Engineer: The target is a TrmB family transcriptional regulator from Halobacteria: MSQQLLTRAANETKPEIPTELDSTSSKLVYLYLRASGSCTIDELQASLDMQKISLYPLLKSLSKKGLVEGEGETYHLAS

The starting nanobody, numbered sequentially along its chain, is: EVQLVESGGGLVQPGGSLTLSCAASGFTSPIVGSAWYRQAPGKKRELVAGVFKSGALLYMDSVKGRFTISRDNAKNSVYLQMNSLRAEDTAVYYCAATSRGGGYIFYWGQGTLVTVSS

Backbone model:
């Protein structure tokens, strides 16, 4: 399911979970960024109990798909 | 043998309130995230609200301001306070949770029926 537009309280929309995310780990990272706004890789590791060696490829994959952006040491959902 | 047991469903009039509870047991690692999903007849199961162990929260737009998810770590329980209920909220509500020890699989409860009817 692709992104849909329109809310009653706001003009902004974000997809719930993009269909191209096929692993539970990638879905959790995506949902966490949706919930928190932005966070560092250390915060992702602590909050999701996920090793950095797993997080770096996941974040790189999400970035290549246009779903996540990095700025300095932080990551957030792409707008 | 992870178990998630929901309770608190029932019949309520539009505008009414219900509190759903979900008791978790059998997890050998800390729960990373918990959520409530719902499935109305003929519809796909959809995320309603979620809470991560960090305290980060999610709500679907249609329930924001009406529903509140909360967690009691001492009781291994998650709650969904539902206020200002509408007919459209009628569904089976499922508790879901995951931890690292389960390979980040979402575990599901059996569901509790909420009916909002005049």
């Amino acid at each position: 399911m692709s992104q849909q537009l329109l809310t009653r309280a706001a003009n902004e929309t974000k997809p719930e979970i993009p269909t191209e995310l096929d692993s539970t780990s990638s879905k959790l990272v995506y949902l966490y960024l949706r919930a928190s706004g932005s966070c560092t890789i250390d915060e992702l590791q602590a909050s999701l109990d996920m090793q950095k060696i797993s997080l770096y490829p996941l974040l790189k994959s999400l970035s290549k798909k246009g779903l996540v952006e990095g700025e300095g040491e932080t990551y957030h959902l792409a707008s | 043998e992870v178990q998630l047991v929901e309770s608190g469903g029932g019949l309520v009039q539009p505008g009414g309130s219900l509190t759903l509870s979900c008791a978790a047991s059998g997890f050998t690692s800390p729960i990373v995230g918990s959520a409530w999903y719902r499935q109305a007849p003929g519809k796909k199961r959809e995320l309603v609200a979620g809470v991560f162990k960090s305290g980060a929260l999610l709500y679907m737009d249609s329930v924001k301001g009406r529903f509140t998810i909360s967690r009691d770590n001492a009781k291994n329980s998650v709650y969904l306070q539902m206020n200002s209920l509408r007919a459209e909220d009628t569904a089976v509500y499922y508790c879901a949770a995951t931890s690292r020890g389960g390979g980040y699989i979402f575990y599901w409860g059996q569901g509790t029926l909420v009916t909002v009817s005049s």

Analyst: All structures and outcomes here come from computational prediction and scoring of the interface, not from measurement.

Engineer: The first step puts isoleucine in place of the binder's Ala56, in CDR2, which rests against target Tyr32 and Ala35. What happens?

Analyst: The modelled interface improves, making this the best design so far. The pose shifts, and isoleucine keeps both contacts while reaching target Ser36. A larger nonpolar side chain probably covers this helical patch more fully.

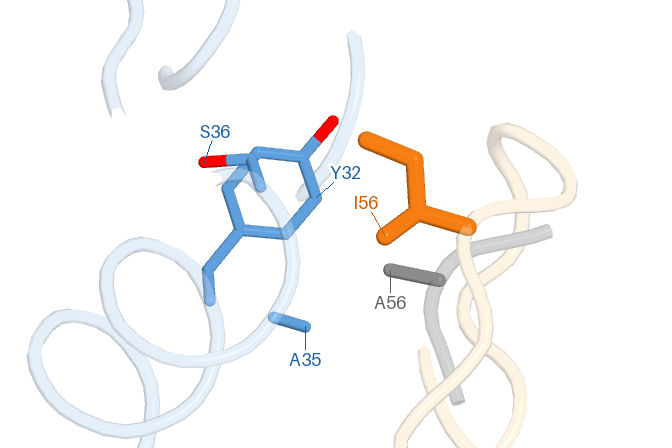
Isoleucine (orange) in place of Ala56 (gray), with target Tyr32, Ala35 and Ser36 (blue). Throughout, dashed lines are the polar contacts of just the one model drawn; the discussion ignores those that don't recur across predictions.

Engineer: What about histidine in place of Val32, a CDR1 residue touching target Leu48 and Asp49?

Analyst: Computed binding goes down sharply, so valine stays. The binder cannot be placed reliably; perhaps the bulky, polar ring suits the surface by target Leu48 poorly.

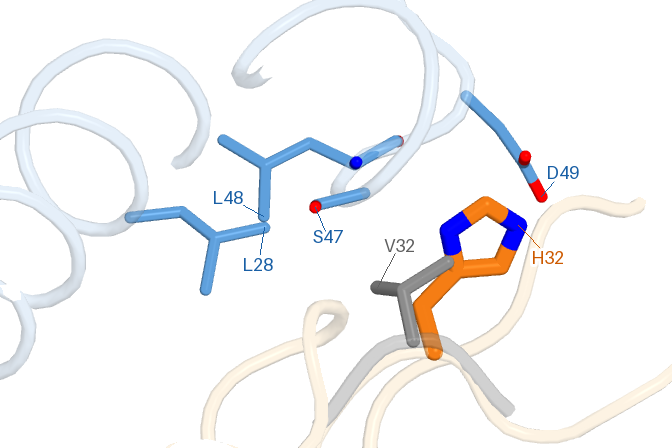
Histidine in place of Val32, overlaid on the earlier pose, near target Leu48 and Asp49.

Engineer: In CDR3, Tyr104 contacts target Thr24, Leu28 and Met50 and hydrogen-bonds to the backbone of Leu48 and Asp49. How does leucine fare in its place?

Analyst: It is far inferior by the score and is dropped. No dependable pose emerges. Leucine's side chain cannot form those hydrogen bonds, which may matter in this version of the binder.

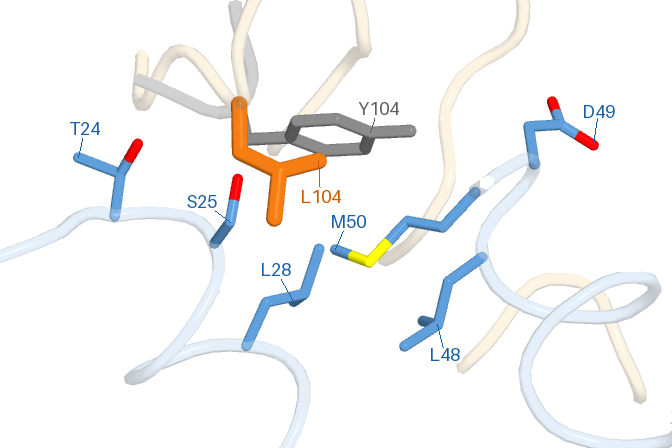
Leucine in place of Tyr104, overlaid on the earlier pose, near target Thr24, Leu28, Leu48 and Asp49.

Engineer: Take isoleucine in place of Phe52, asparagine in place of Ile56 and serine in place of Arg100. In CDR2, Phe52 meets target Leu31, Tyr32, Ala35 and Leu48, and Ile56 covers target Tyr32, Ala35 and Ser36. CDR3's Arg100 touches target Asp49.

Analyst: The modelled interface deteriorates severely, leaving the placement uncertain, and none is kept. Lost nonpolar packing in CDR2 is plausible, but no single substitution can be blamed.

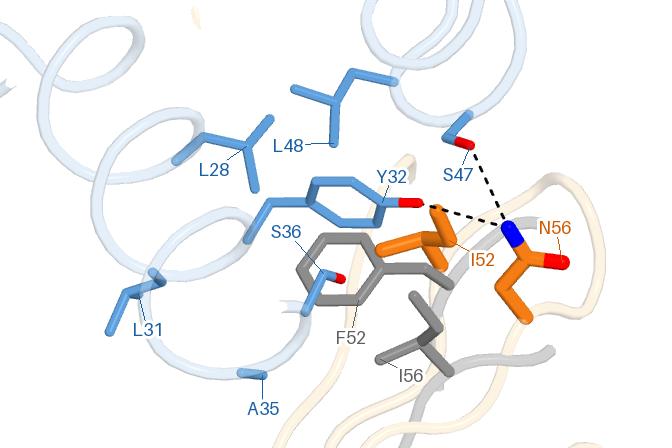
Isoleucine in place of Phe52 and asparagine in place of Ile56, near target Leu31, Tyr32, Ala35 and Leu48.

Engineer: And lysine in place of Ser54, with leucine in place of Gly103? CDR2's Ser54 touches and hydrogen-bonds to target Tyr32, while CDR3's Gly103 bonds through its backbone to target Thr24.

Analyst: The pair is expected to hurt greatly and is discarded. There is no trustworthy pose, though either larger side chain might crowd its surroundings.

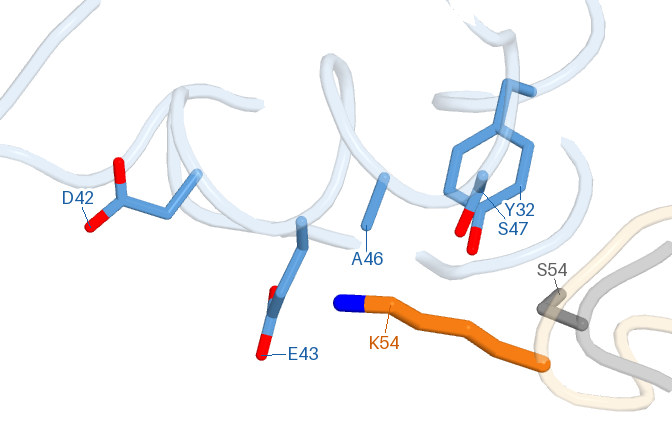
Lysine in place of Ser54, overlaid on the earlier pose, near target Tyr32, Ala46 and Ser47.

Engineer: Next comes valine in place of Ile56, on target Tyr32, Ala35 and Ser36, with asparagine in place of Arg100, beside target Asp49.

Analyst: Computed binding goes up, and both carry forward. Valine keeps the same partners, and asparagine hydrogen-bonds to the backbone of target Asp49, a bond that binder Tyr104 loses. The pose shifts, bringing binder Leu47 against target Leu31, and binder Met60 against target Glu16 and Arg34. The gain may reflect this resettling, but the substitutions cannot be credited separately.

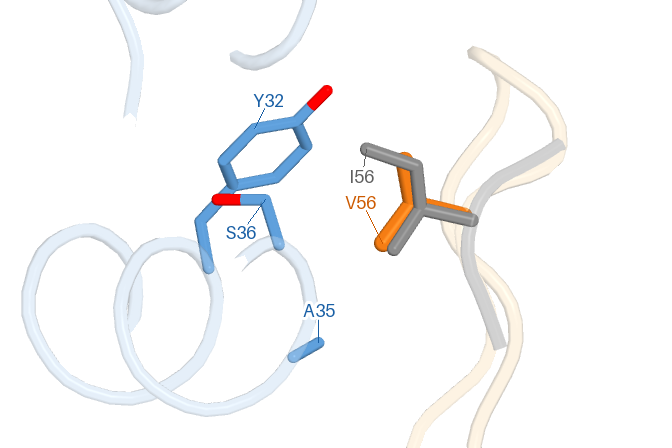
Valine in place of Ile56, with target Tyr32, Ala35 and Ser36.

Engineer: What of valine in place of Leu58 and aspartate in place of Asn100? CDR2's Leu58 lies against target Leu31, Arg34 and Ala35, and Asn100 has that new backbone bond.

Analyst: Together they are computed to be highly unfavorable, with no reliable pose, so neither stays. Valine may fall short of the helix, or aspartate may be repelled by target Asp49.

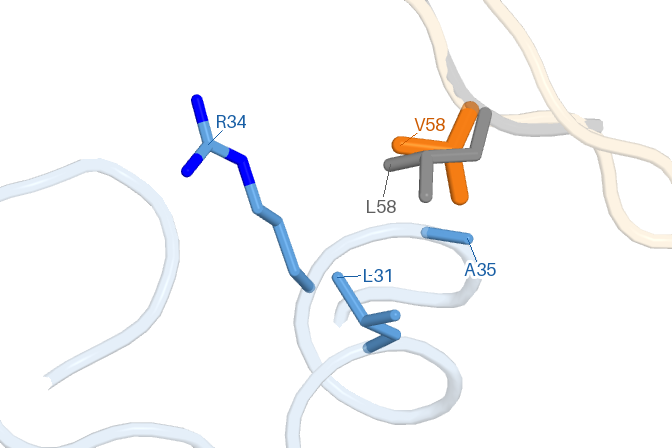
Valine in place of Leu58, overlaid on the earlier pose, near target Leu31, Arg34 and Ala35.

Engineer: This step has tyrosine in place of Gly33, leucine in place of Tyr104 and glutamate in place of Phe106. Neither CDR1's Gly33 nor CDR3's Phe106 touches the target consistently. Tyr104 contacts target Thr24, Ser25, Leu28 and Met50 and bonds to the Leu48 backbone.

Analyst: The combination is superior by the score and becomes the best design so far. Tyr33 reaches target Leu28 and Leu31, Leu104 covers target Thr24, Ser25 and Leu28, and Glu106 finds no lasting partner. Binder Asn100 adds contact with target Asp49 and a bond to the Leu48 backbone, while binder Ser54 and Val56 lose some packing. Leucine alone fared badly earlier, so its new surroundings probably compensate.

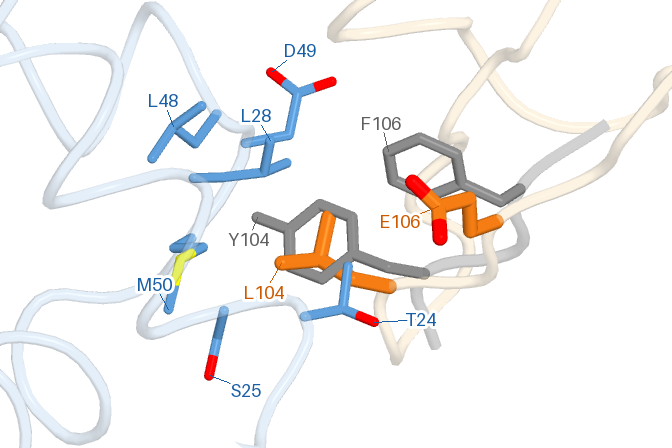
Leucine in place of Tyr104 and glutamate in place of Phe106, with target Thr24, Ser25, Leu28 and Met50.

Engineer: How about glycine in place of Val32, which still touches target Leu48 and Asp49?

Analyst: The modelled interface deteriorates markedly, and valine remains. Glycine only grazes target Ser47, and binder Asn100 loses its bond to target Leu48. Removing the side chain likely leaves a gap and loosens the loop.

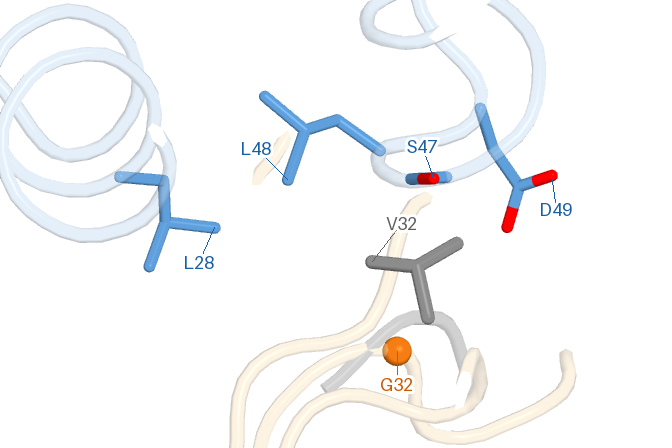
Glycine in place of Val32, with target Ser47, Leu48 and Asp49.

Engineer: And histidine in place of that same Val32, in the present design?

Analyst: Computed binding goes down, so it is rejected. Histidine touches target Asp49 but not Leu48. Despite added contacts elsewhere, binder Lys53 loses its bond to target Ala46 and its salt bridge with Asp49. The ring seems to unsettle its neighbors.

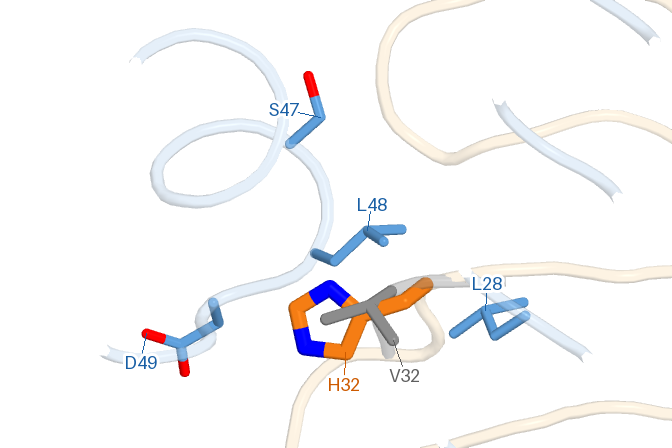
Histidine in place of Val32, with target Leu28, Leu48 and Asp49.

Engineer: CDR2's Lys53 makes that salt bridge and hydrogen-bonds to the backbone of target Ala46. What does isoleucine do in its place?

Analyst: It is expected to hurt, and lysine stays. Isoleucine rests on target Ser47, and binder Val32 loses touch with target Asp49. The missing polar interactions are the likely cost.

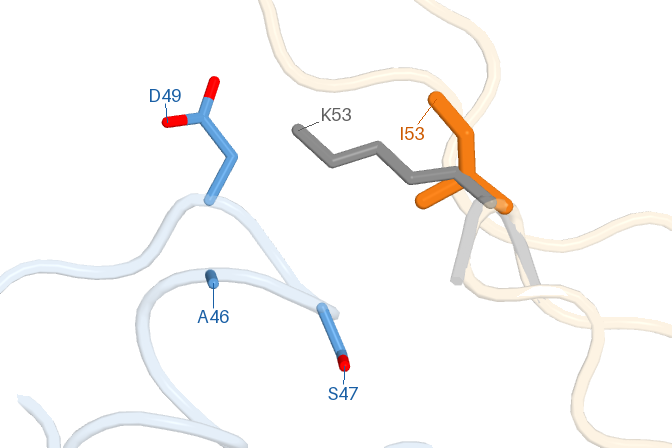
Isoleucine in place of Lys53, with target Ala46, Ser47 and Asp49.

Engineer: What about isoleucine in place of Val32, against target Leu48 and Asp49?

Analyst: Computed binding is essentially unchanged, so valine is retained. Isoleucine keeps both contacts and adds target Leu28, while binder Asn100 loses its bond to target Leu48. Either branched nonpolar residue appears to fit.

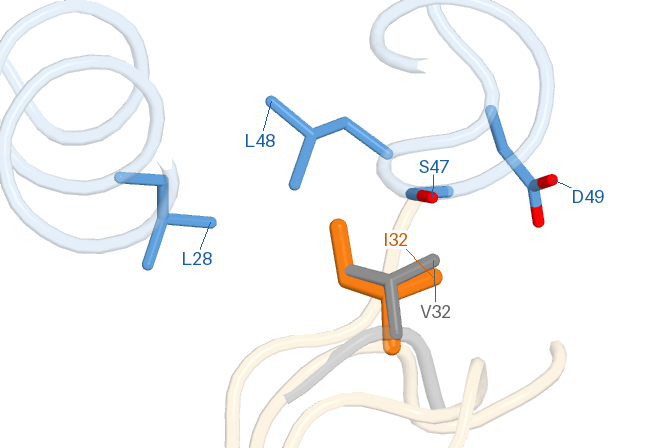
Isoleucine in place of Val32, with target Leu28, Leu48 and Asp49.

Engineer: And arginine in place of Lys53, the partner of target Ala46 and Asp49?

Analyst: The two are about level by the score, and lysine remains. Arginine keeps the backbone bond to target Ala46, but the salt bridge goes, as does Val32's contact with target Asp49. This suggests the hydrogen bond or the positive charge matters more than the bridge itself.

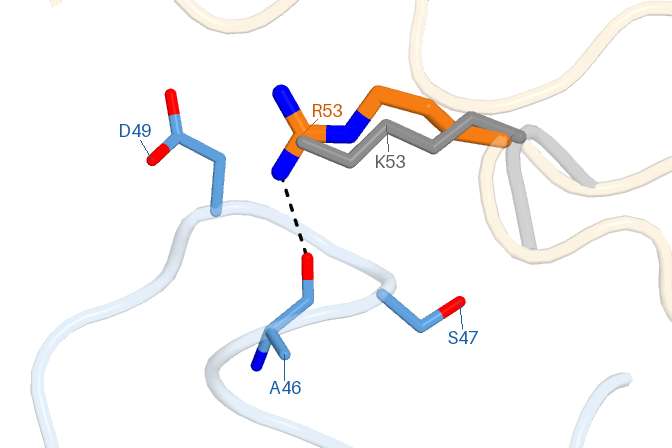
Arginine in place of Lys53, with target Ala46, Ser47 and Asp49.

Engineer: Next is alanine in place of Thr98, a CDR3 residue leaning on target Leu28.

Analyst: That is computed to be favorable and gives the best design so far. Alanine only brushes target Leu28, binder Tyr33 loses target Leu31, and Asn100 loses its bond to target Leu48. The contacts do not explain the gain.

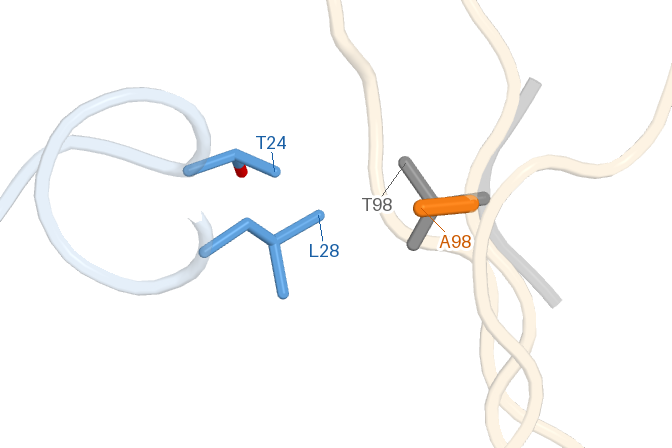
Alanine in place of Thr98, with target Thr24 and Leu28.

Engineer: Consider serine in place of Tyr33, which sits on target Leu28, with histidine in place of Ser54, which hydrogen-bonds to target Tyr32.

Analyst: Computed binding goes down steeply, and both are dropped. With no credible pose the cause is uncertain: serine may leave target Leu28 uncovered, or histidine may fit poorly beside target Tyr32.

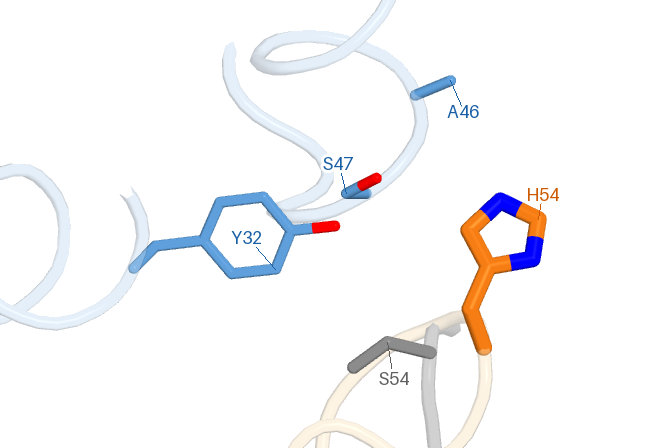
Histidine in place of Ser54, with target Tyr32, Ala46 and Ser47.

Engineer: What about histidine in place of Tyr33, glycine in place of Ser54 and aspartate in place of Asn100? The old residues engage target Leu28, Tyr32 and Asp49, respectively.

Analyst: The set is far inferior by the score and is not kept. The binder finds no convincing position. Poorer packing, a lost hydroxyl and charge repulsion could each contribute.

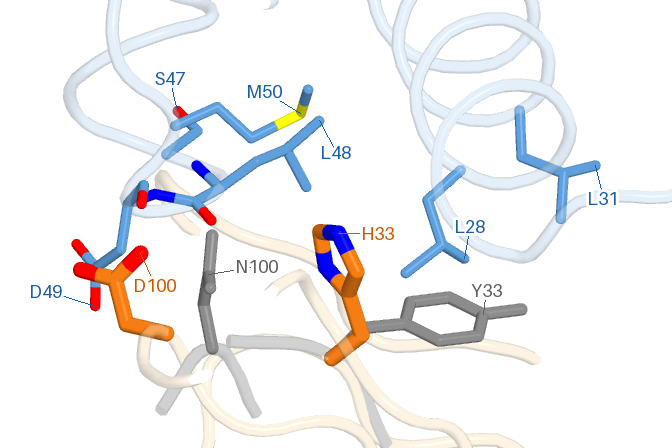
Histidine in place of Tyr33 and aspartate in place of Asn100, overlaid on the earlier pose, near target Leu28 and Asp49.

Engineer: And glutamate alone in place of Tyr33, on target Leu28?

Analyst: It is expected to hurt badly, so tyrosine stays. The pose moves, with glutamate bonding to the backbone of target Leu5 and touching Leu6. Binder Tyr37 and Leu47 also engage that N-terminal stretch, while Val32 and Leu47 lose their former partners. A charge probably suits the nonpolar patch around target Leu28 poorly.

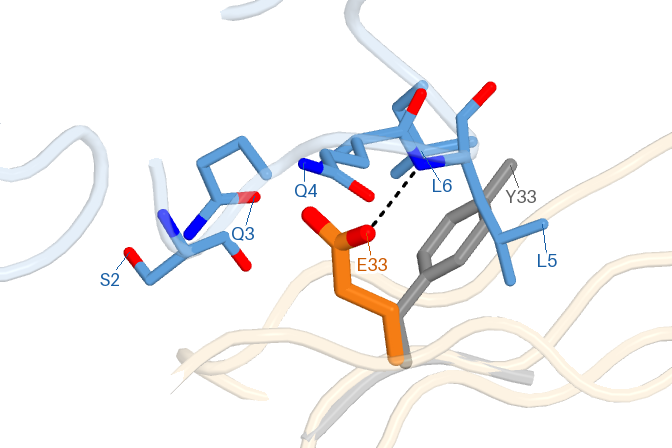
Glutamate in place of Tyr33, with the old binder overlaid on the new pose, near target Leu5 and Leu6.

Engineer: How does valine fare in place of Ala98, which just skims target Leu28?

Analyst: The modelled interface deteriorates, and alanine stays. Valine contacts target Thr24 and Leu28, and binder Tyr33 regains target Leu31, but Leu104 loses target Leu28. Since threonine also trails alanine, a branched side chain here may crowd its neighbors.

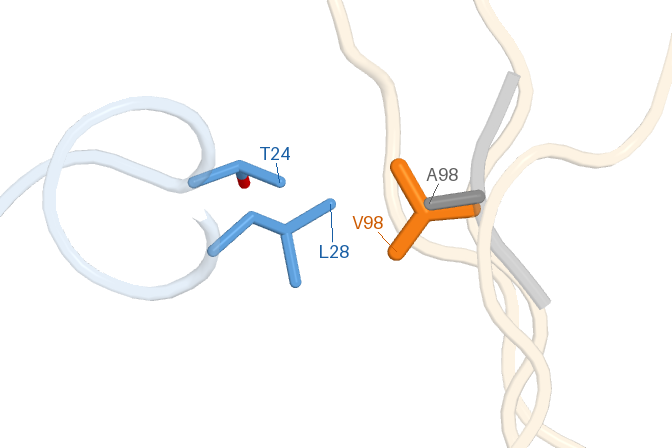
Valine in place of Ala98, with target Thr24 and Leu28.

Engineer: Which design is best overall?

Analyst: The one carrying Tyr33, Val56, Ala98, Asn100, Leu104 and Glu106. It is far superior to the start by the score, with a confidently predicted interface: EVQLVESGGGLVQPGGSLTLSCAASGFTSPIVYSAWYRQAPGKKRELVAGVFKSGVLLYMDSVKGRFTISRDNAKNSVYLQMNSLRAEDTAVYYCAAASNGGGLIEYWGQGTLVTVSS

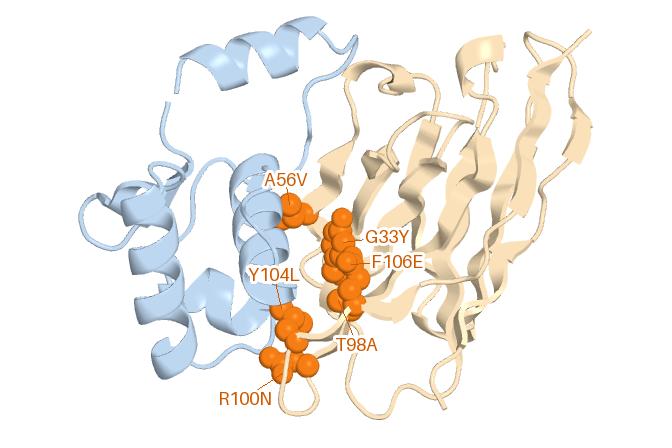
The final complex, with the target pale blue, the binder pale orange and side chains that differ from the start as orange spheres.

Engineer: What does this target want from a binder?

Analyst: The predictions favor nonpolar cover over target Leu28, Leu31, Tyr32, Ala35 and Leu48. The binder supplies it with aromatic Tyr33 and Phe52, valine or isoleucine at 32 and 56, and leucines at 47, 58 and 104, though Leu104 is favored only alongside other substitutions. Position 98 does best with small alanine.

They also favor hydrogen bonds around that patch: lysine or arginine at 53 to the backbone of target Ala46, Ser54 to target Tyr32, and Asn100 to the backbone of target Asp49.

They disfavor glycine or histidine at binder position 32, glutamate at 33, isoleucine at 53 and branching at 98. Replacing Phe52, Ser54 or Leu58, or putting aspartate at 100, also looks risky, though that evidence comes only from combined substitutions.